# Mutating a nanobody against a deazaflavin-dependent oxidoreductase

The target is a nitroreductase family deazaflavin-dependent oxidoreductase from Actinomycetota.

Target sequence: MPPDAPQANSPFWWIWERATTVHSAAYKLSNGRVGGKAYGVPVVLVDSVGRKSGKRRTHPLLCDEQGENIVIVASKGGVDKHPAWYHNLKASPETKINWRGENRRVRARETEGAERQRLWDRMAEVYPTYNQYQSRTERQIPVIVLEPAA

Starting nanobody, numbered sequentially along the chain: QVQLQESGGGLVAAGGSLRLSCAASGNSIRFYVMGWYRQAPGKERELVASILNEPLIHYADSVKGRFTISRDNAKNTVYLAMASLKPEDTAVYYCAAAPLAGEINLKPKPSEIDYWGQGTQVTVSS

Modelled complex:
């Protein structure tokens, strides 16, 4: 049975109440233990810088770890638009991520061709719904590799 | 395609309890943010509660401490346990499935919902 609604002094109440805005804090403080997976799929925190505002935003994204690289998919659930964070990341590709409590500098690289397809297929093995989302739109959903940077 | 069917609504006295169920068919709900929304007459549809997996749950302020959302992926079903019901909880309650699309979002806008149920009426008498 799932618990009752979180109590005021519980760490889970804090997370439950503000999950989309405070997920990042719980993730960082717990070194990825809290909110670090969604049904077995790892989560990484990726910063982006707003193209117009200049403001830094932190996004909890589904990902796949590939050696030193982290792979993310710019899906908006089959909507015929890329997410805002994708555009921001493309404009400012060097950024900071938090991977399981560890801050890292990375450079985002959009993949193409065979590389893109291989990485897409791997993400879709774990999360088959991505194939459903791709089928709803004629745009090719971007697959981005976050590579270590100095 | 996912089809959602709510049940468990009805008339209940203030202070009472109800348990809503949402049975999904056609495909698994495993990779969806599942939620309950409600719409009172003349009002906009509002998020009541949502769940991805524990501990990723959100509740509207108006229902915290009184409502509990849960899911059973093996039964492809989502529940809303409602306690200490008030007349202002009177509404049509809708089960909803939002895609888990790259970024985790526990407060999907109605426009971000892939599938809606038909709704079940909950009426709380004073």
């Amino acid at each position: 049975m799932p618990p009752d609604a979180p109590q005021a002094n519980s760490p889970f109440w804090w997370i439950w109440e503000r999950a989309t805005t405070v997920h990042s804090a719980a993730y960082k403080l717990s070194n990825g233990r809290v909110g670090g997976k969604a049904y077995g799929v790892p989560v990484v925190l990726v910063d982006s810088v707003g193209r117009k505002s200049g403001k830094r935003r932190t996004h909890p994204l589904l990902c796949d770890e590939q050696g030193e690289n982290i792979v993310i998919v710019a899906s908006k659930g089959g909507v015929d638009k890329h997410p805002a964070w994708y555009h921001n990341l493309k404009a400012s590709p060097e950024t900071k991520i938090n991977w399981r409590g560890e801050n890292r500098r990375v450079r985002a690289r959009e993949t193409e061709g065979a590389e893109r397809q291989r990485l897409w297929d791997r993400m879709a093995e774990v999360y088959p719904t991505y194939n459903q989302y791709q089928s709803r739109t004629e745009r090719q959903i971007p697959v981005i590799v976050l590579e270590p940077a100095a | 395609q996912v089809q959602l069917q709510e049940s468990g609504g009805g008339l209940v006295a203030a202070g009472g309890s109800l348990r809503l169920s949402c049975a999904a068919s056609g495909n698994s709900i495993r990779f969806y943010v599942m939620g309950w929304y409600r719409q009172a007459p003349g009002k906009e549809r509002e998020l009541v509660a949502s769940i991805l997996n524990e501990p990723l749950i959100h509740y509207a302020d108006s229902v915290k401490g009184r409502f509990t959302i849960s899911r059973d992926n093996a039964k492809n079903t989502v529940y809303l346990a409602m306690a200490s019901l008030k007349p202002e909880d009177t509404a049509v309650y809708y089960c909803a499935a939002a895609p888990l699309a790259g970024e985790i979002n526990l407060k999907p806008k109605p426009s971000e919902i892939d599938y809606w149920g038909q709704g079940t009426q909950v009426t709380v008498s004073s």

All structures and mutation effects here come from computation, not from experiment.

## Glutamate in place of Leu56, isoleucine in place of Leu100

The binder's Leu56, in CDR2, rests against target His23. Its Leu100, in CDR3, touches target Leu62 and hydrogen-bonds through its backbone to target Tyr127 and Tyr133. What do these mutations do together?

They are predicted to destabilize the complex, so the starting nanobody remains the parent. No reliable pose emerges to show which is responsible.

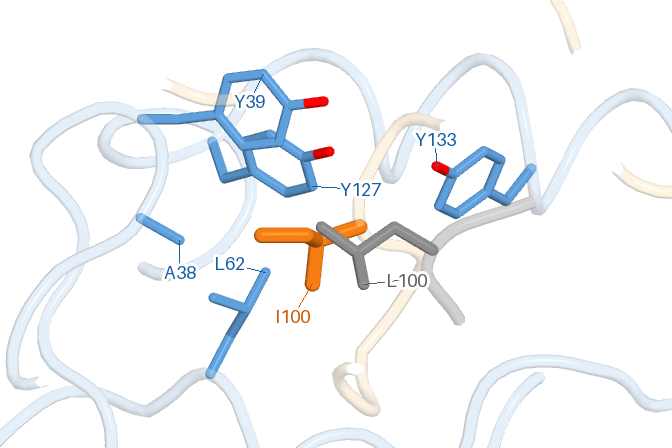
Isoleucine (orange) in place of Leu100 (gray), with target residues including Leu62, Tyr127 and Tyr133 in blue. The close-ups each come from a single predicted structure, whose polar contacts are dashed; only those that persist from model to model count as bonds in the text.

## Phenylalanine in place of Leu56

What if the binder's leucine beside target His23 becomes aromatic?

The modelled interaction gets much stronger, and this design becomes the parent. Phe56 lies against target Gly35. Binder Pro55 also reaches Gly35 and gains a backbone hydrogen bond to His23, while binder Glu103 meets target Trp85. A flat ring probably suits the backbone that a glycine leaves exposed.

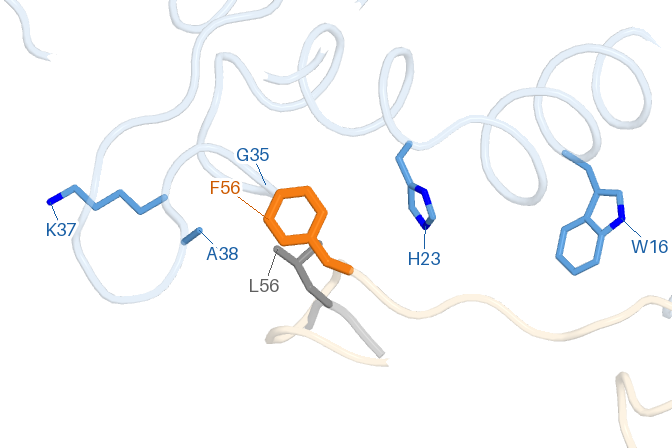
Phenylalanine in place of Leu56, with target His23 and Gly35.

## Isoleucine in place of Leu100

In this parent, Leu100 touches target Leu62 and Tyr127, and its backbone bonds to Tyr127 and Tyr133. Does it matter where the side chain branches?

The design is inferior by the score. Ile100 keeps the hydrogen bonds and the Leu62 contact but no longer packs against Tyr127. Neighboring binder residues lose contacts with target Pro60, Ser75 and Gly77, suggesting that branching nearer the backbone disturbs the loop in this parent.

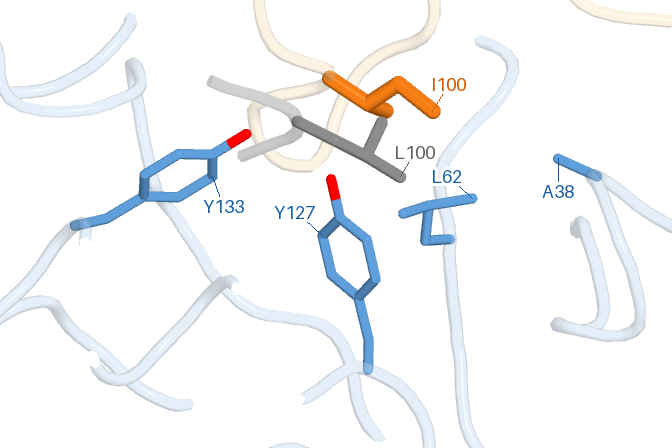
Isoleucine in place of Leu100, with target Leu62, Tyr127 and Tyr133.

## Arginine in place of Pro55, glutamate in place of Lys107

Binder Pro55 sits against target Val34 and Gly35 and bonds to His23, whereas Lys107 in CDR3 has no lasting target contact. How does this pair fare?

The predicted effect is strongly negative. Neither new residue holds on to the target, and binder Asn53 and Glu103 leave target Tyr39 and Trp85, respectively, though binder Arg30 gains a backbone bond to Tyr39. Losing the proline's contacts is a plausible cause, but this design cannot separate the mutations.

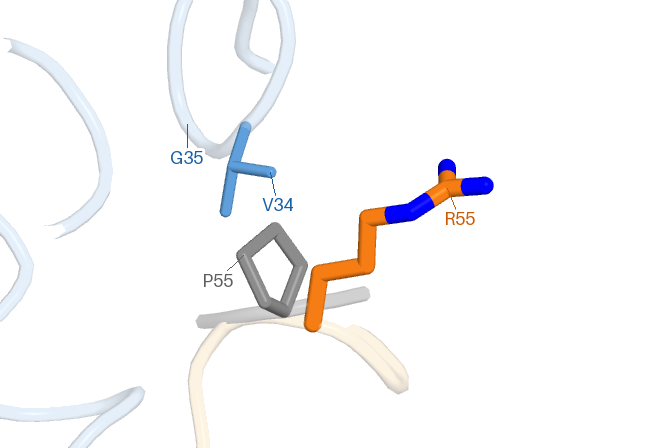
Arginine in place of Pro55, with target Val34 and Gly35.

## Leucine in place of Phe56, isoleucine in place of Leu100

The parent's Phe56 covers target Gly35, and its Leu100 engages target Leu62, Tyr127 and Tyr133. What follows when both change?

The modelled interaction gets weaker. Leu56 touches target His23 and Val34, and Ile100 keeps its packing but loses its backbone hydrogen bonds. Binder Pro55 also gives up Gly35 and its bond to His23. These losses apparently outweigh new bonds to target Tyr39 and Arg136.

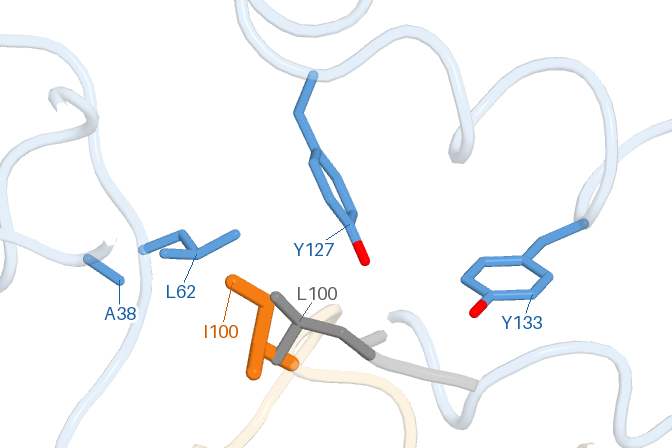
Isoleucine in place of Leu100, with target Ala38, Leu62, Tyr127 and Tyr133.

## Leucine in place of Phe31, phenylalanine in place of Pro55

Phe31, in CDR1, contacts target Tyr39 and Tyr127, while binder Pro55 meets target His23, Val34 and Gly35. What comes of removing one aromatic ring and adding another?

The pair is predicted to destabilize the complex. Leu31 still reaches both tyrosines, but Phe55 retains only Val34, and framework Arg71 loses its hydrogen bond to target Tyr39. The bulky ring may fit less well than proline, though either mutation could contribute.

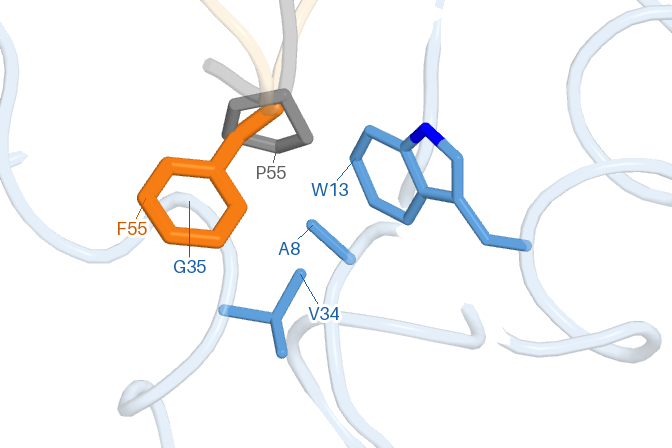
Phenylalanine in place of Pro55, with target Trp13, Val34 and Gly35.

## Aspartate in place of Glu103

Glu103, in CDR3, hydrogen-bonds to target His59 and lies against His59, Leu61 and Trp85. What happens with the same charge on a shorter side chain?

The predicted effect is negative. Asp103 keeps only the Trp85 contact, so glutamate's extra carbon seems necessary to reach His59 and Leu61.

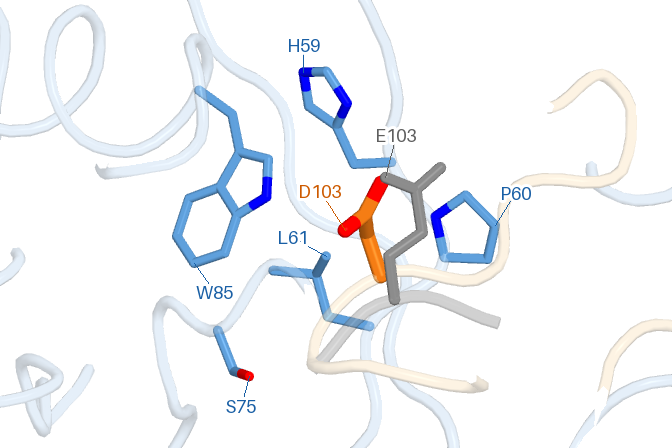
Aspartate in place of Glu103, with target His59, Leu61 and Trp85.

## Arginine in place of Ala101

Ala101, in CDR3, touches target Ser75 and Lys76. How does a long, positive side chain do here?

It is far inferior by the score, and the binder cannot be placed with confidence. Crowding and repulsion from Lys76 are possible reasons.

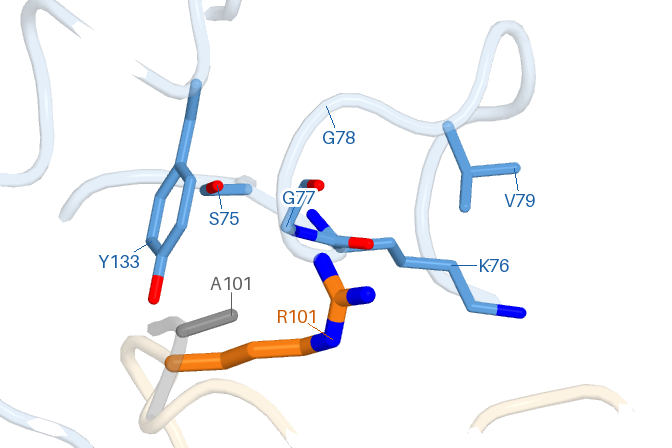
Arginine in place of Ala101, overlaid on the parent's pose, with target Ser75, Lys76 and Tyr133.

## Arginine in place of Pro55

Binder Pro55 contacts target His23, Val34 and Gly35. What does arginine do when binder Lys107 is left alone?

The modelled interaction gets much weaker, so this mutation suffices for a large loss. Arg55 finds no steady partner, and binder Arg71 and Glu103 lose their links to target Tyr39 and Trp85, respectively. Proline's compact, rigid ring probably both fits this surface and shapes CDR2.

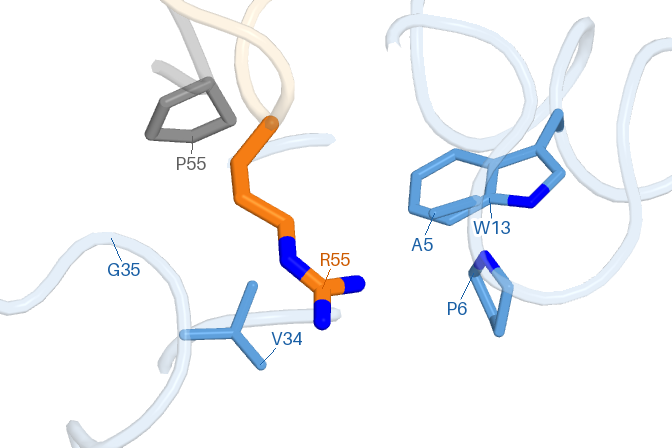
Arginine in place of Pro55, with target Trp13, Val34 and Gly35.

## Tyrosine in place of Gly102

Gly102, in CDR3, forms backbone-to-backbone hydrogen bonds with target Leu62 and Ser75. What is the effect of giving it an aromatic side chain?

The mutation is predicted to destabilize the complex greatly, and no dependable pose results. Such a close approach between backbones likely leaves no room for a ring.

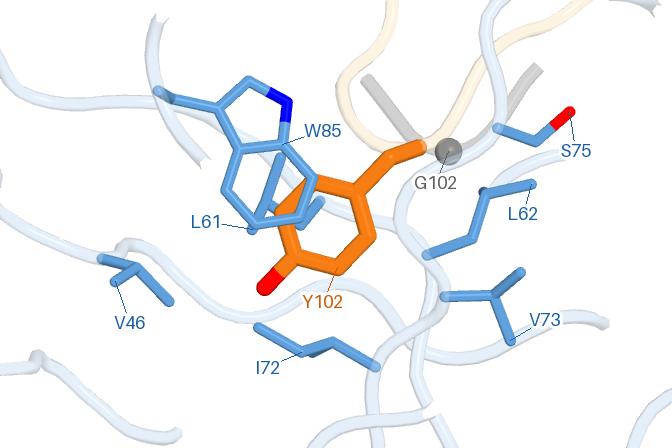
Tyrosine in place of Gly102, overlaid on the parent's pose, with target Leu62, Ser75 and Trp85.

## Phenylalanine in place of Asn53, proline in place of Ile57

In CDR2, Asn53 leans on target Tyr39, and Ile57 only grazes target His23. How does the complex respond to these mutations?

The predicted effect is strongly negative, and the binder shifts. Phe53 meets target Gly35, Pro57 meets target Trp13, and Phe56 reaches target Phe12 and Trp16. Meanwhile binder Phe31 leaves Tyr39, and Pro55 loses Val34 and its bond to His23. Either mutation might reshape the loop, trading its contacts for less useful ones.

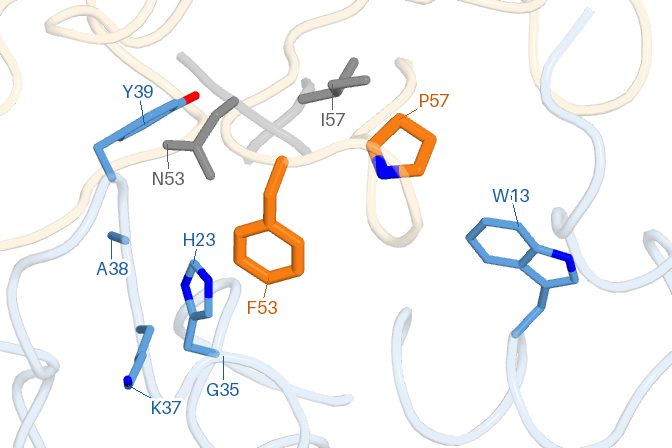
Phenylalanine in place of Asn53 and proline in place of Ile57, with target Trp13, His23, Gly35 and Tyr39.

## Aspartate in place of Arg30, tyrosine in place of Phe56

Arg30, in CDR1, touches target Tyr39, and binder Phe56 lies on target Gly35. What do a reversed charge and an added hydroxyl bring?

The pair is predicted to stabilize the complex, and both mutations pass into the new parent. Asp30 still touches Tyr39. Tyr56 contacts target His23, Gly35 and Pro60 and hydrogen-bonds to the Gly35 backbone. Binder Pro55 gains target Ala26 but loses its bond to His23. The hydroxyl plausibly anchors the ring, although neither mutation is tested alone.

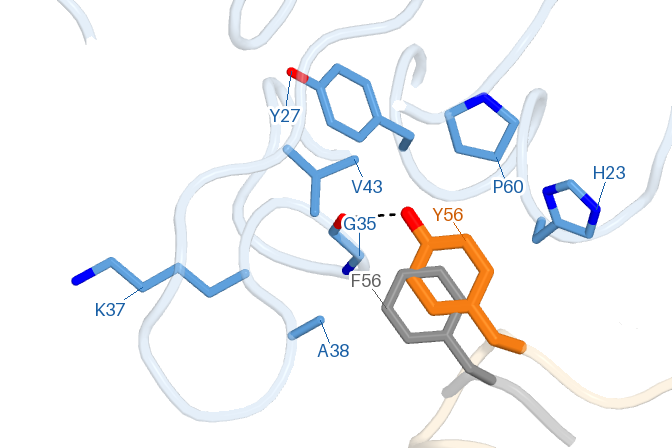
Tyrosine in place of Phe56, with target His23, Gly35 and Pro60.

## Isoleucine in place of Leu100, glutamate in place of Lys107

Binder Leu100 now touches target Leu62 and bonds to Tyr127 and Tyr133, while binder Lys107 still lacks a steady partner. How does this combination compare with the parent?

It is about equal by the score, and the parent is kept. Ile100 preserves leucine's contacts, and Glu107 stays unengaged. At target Ser75, a backbone bond from binder Ala101 replaces one from Gly102, which may offset lost packing there and at target Trp85. Whether the new parent or Glu107 makes isoleucine tolerable is unclear.

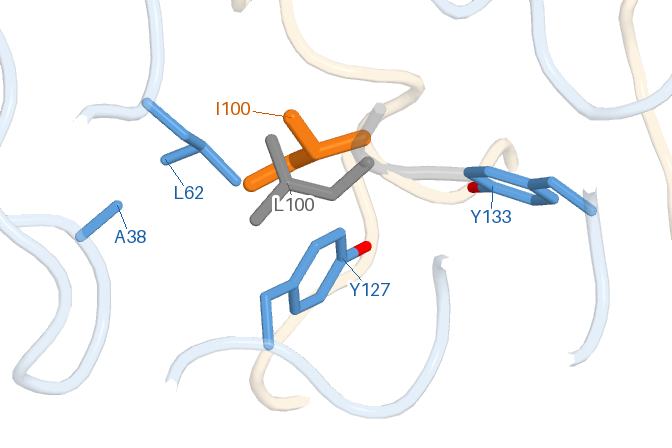
Isoleucine in place of Leu100, with target Leu62, Tyr127 and Tyr133.

## Leucine in place of Tyr56, tyrosine in place of His58

Binder Tyr56 engages target His23, Gly35 and Pro60, whereas His58 in CDR2 has no persistent contact. What if the loop carries its tyrosine at position 58 instead?

The modelled interaction gets much weaker. Leu56 retains only His23, and Tyr58 finds no partner. Binder Asn53 loses its bond to target Lys37, and Pro55 comes away from target His23 and Ala26. This fits a ring at position 56 supporting the loop, though Tyr58 may add to the loss.

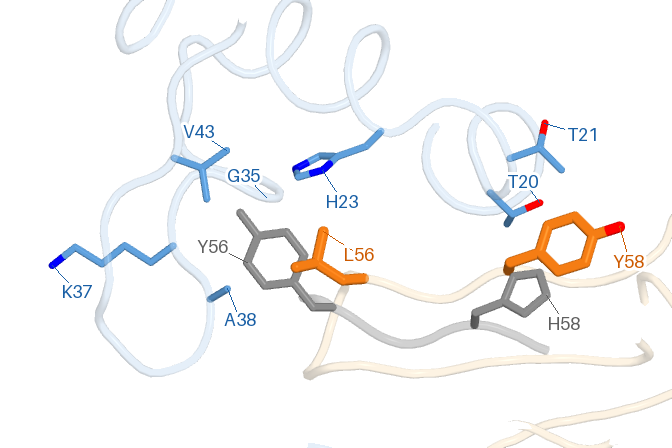
Leucine in place of Tyr56 and tyrosine in place of His58, with target His23, Gly35 and Lys37.

## Aspartate in place of Asn53

In this parent, Asn53 hydrogen-bonds to the backbone of target Lys37. What changes when its amide becomes a carboxylate?

The predicted effect is roughly neutral, so asparagine stays. Asp53 bonds instead to the backbone of target Tyr39 and packs against that residue, while binder Pro55 loses target Ala26. One backbone bond seems to substitute for the other.

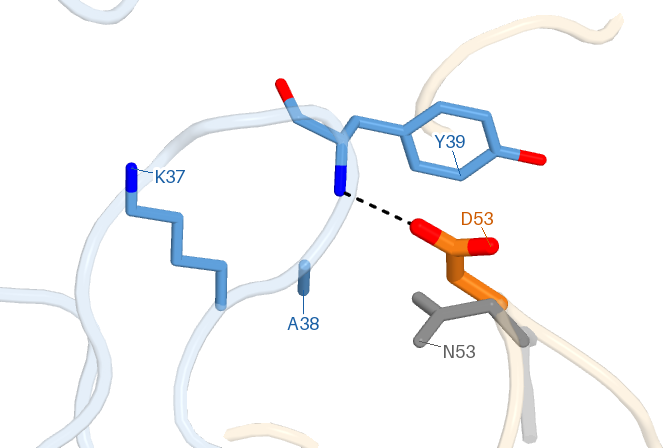
Aspartate in place of Asn53, with target Lys37, Ala38 and Tyr39.

## What this target wants from a binder

The best design carries aspartate in place of Arg30 and tyrosine in place of Leu56. It is far superior to the start by the score, and its interface is predicted with moderate confidence.

Final sequence: QVQLQESGGGLVAAGGSLRLSCAASGNSIDFYVMGWYRQAPGKERELVASILNEPYIHYADSVKGRFTISRDNAKNTVYLAMASLKPEDTAVYYCAAAPLAGEINLKPKPSEIDYWGQGTQVTVSS

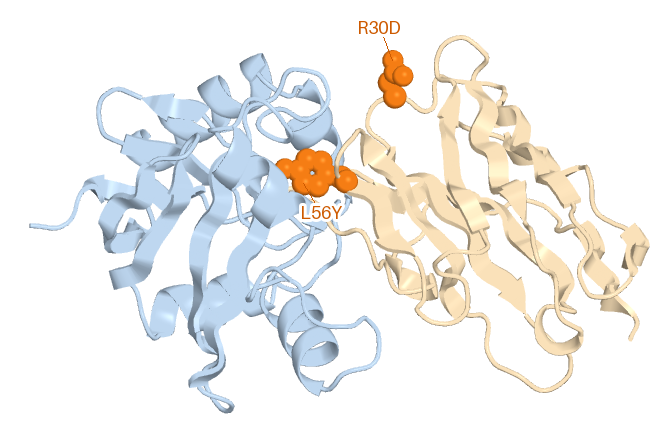
The final complex, with the target pale blue, the binder pale orange, and binder Asp30 and Tyr56 as orange spheres.

In CDR2, the predictions favor proline at position 55 and an aromatic ring at 56 against the target surface around His23 and Gly35. Tyrosine, which also bonds to the target backbone, does best, though it is tested only alongside Asp30. Binder position 53 accepts either asparagine or aspartate.

In CDR3, they favor small residues at 101 and 102, near target Ser75, and glutamate's reach at 103, toward target His59. Leucine is the safer choice at 100. Binder Ile104 against target Val43 and Pro60, and the salt bridge from binder Asp114 to target Arg136, also form part of the interface but are never varied. Target Tyr39 is held by the binder's Asp30, Phe31, Leu52, Arg71 and Asn73.

The predictions argue against arginine at binder positions 55 and 101, tyrosine at 102, a shorter acid at 103, and phenylalanine at 53 combined with proline at 57.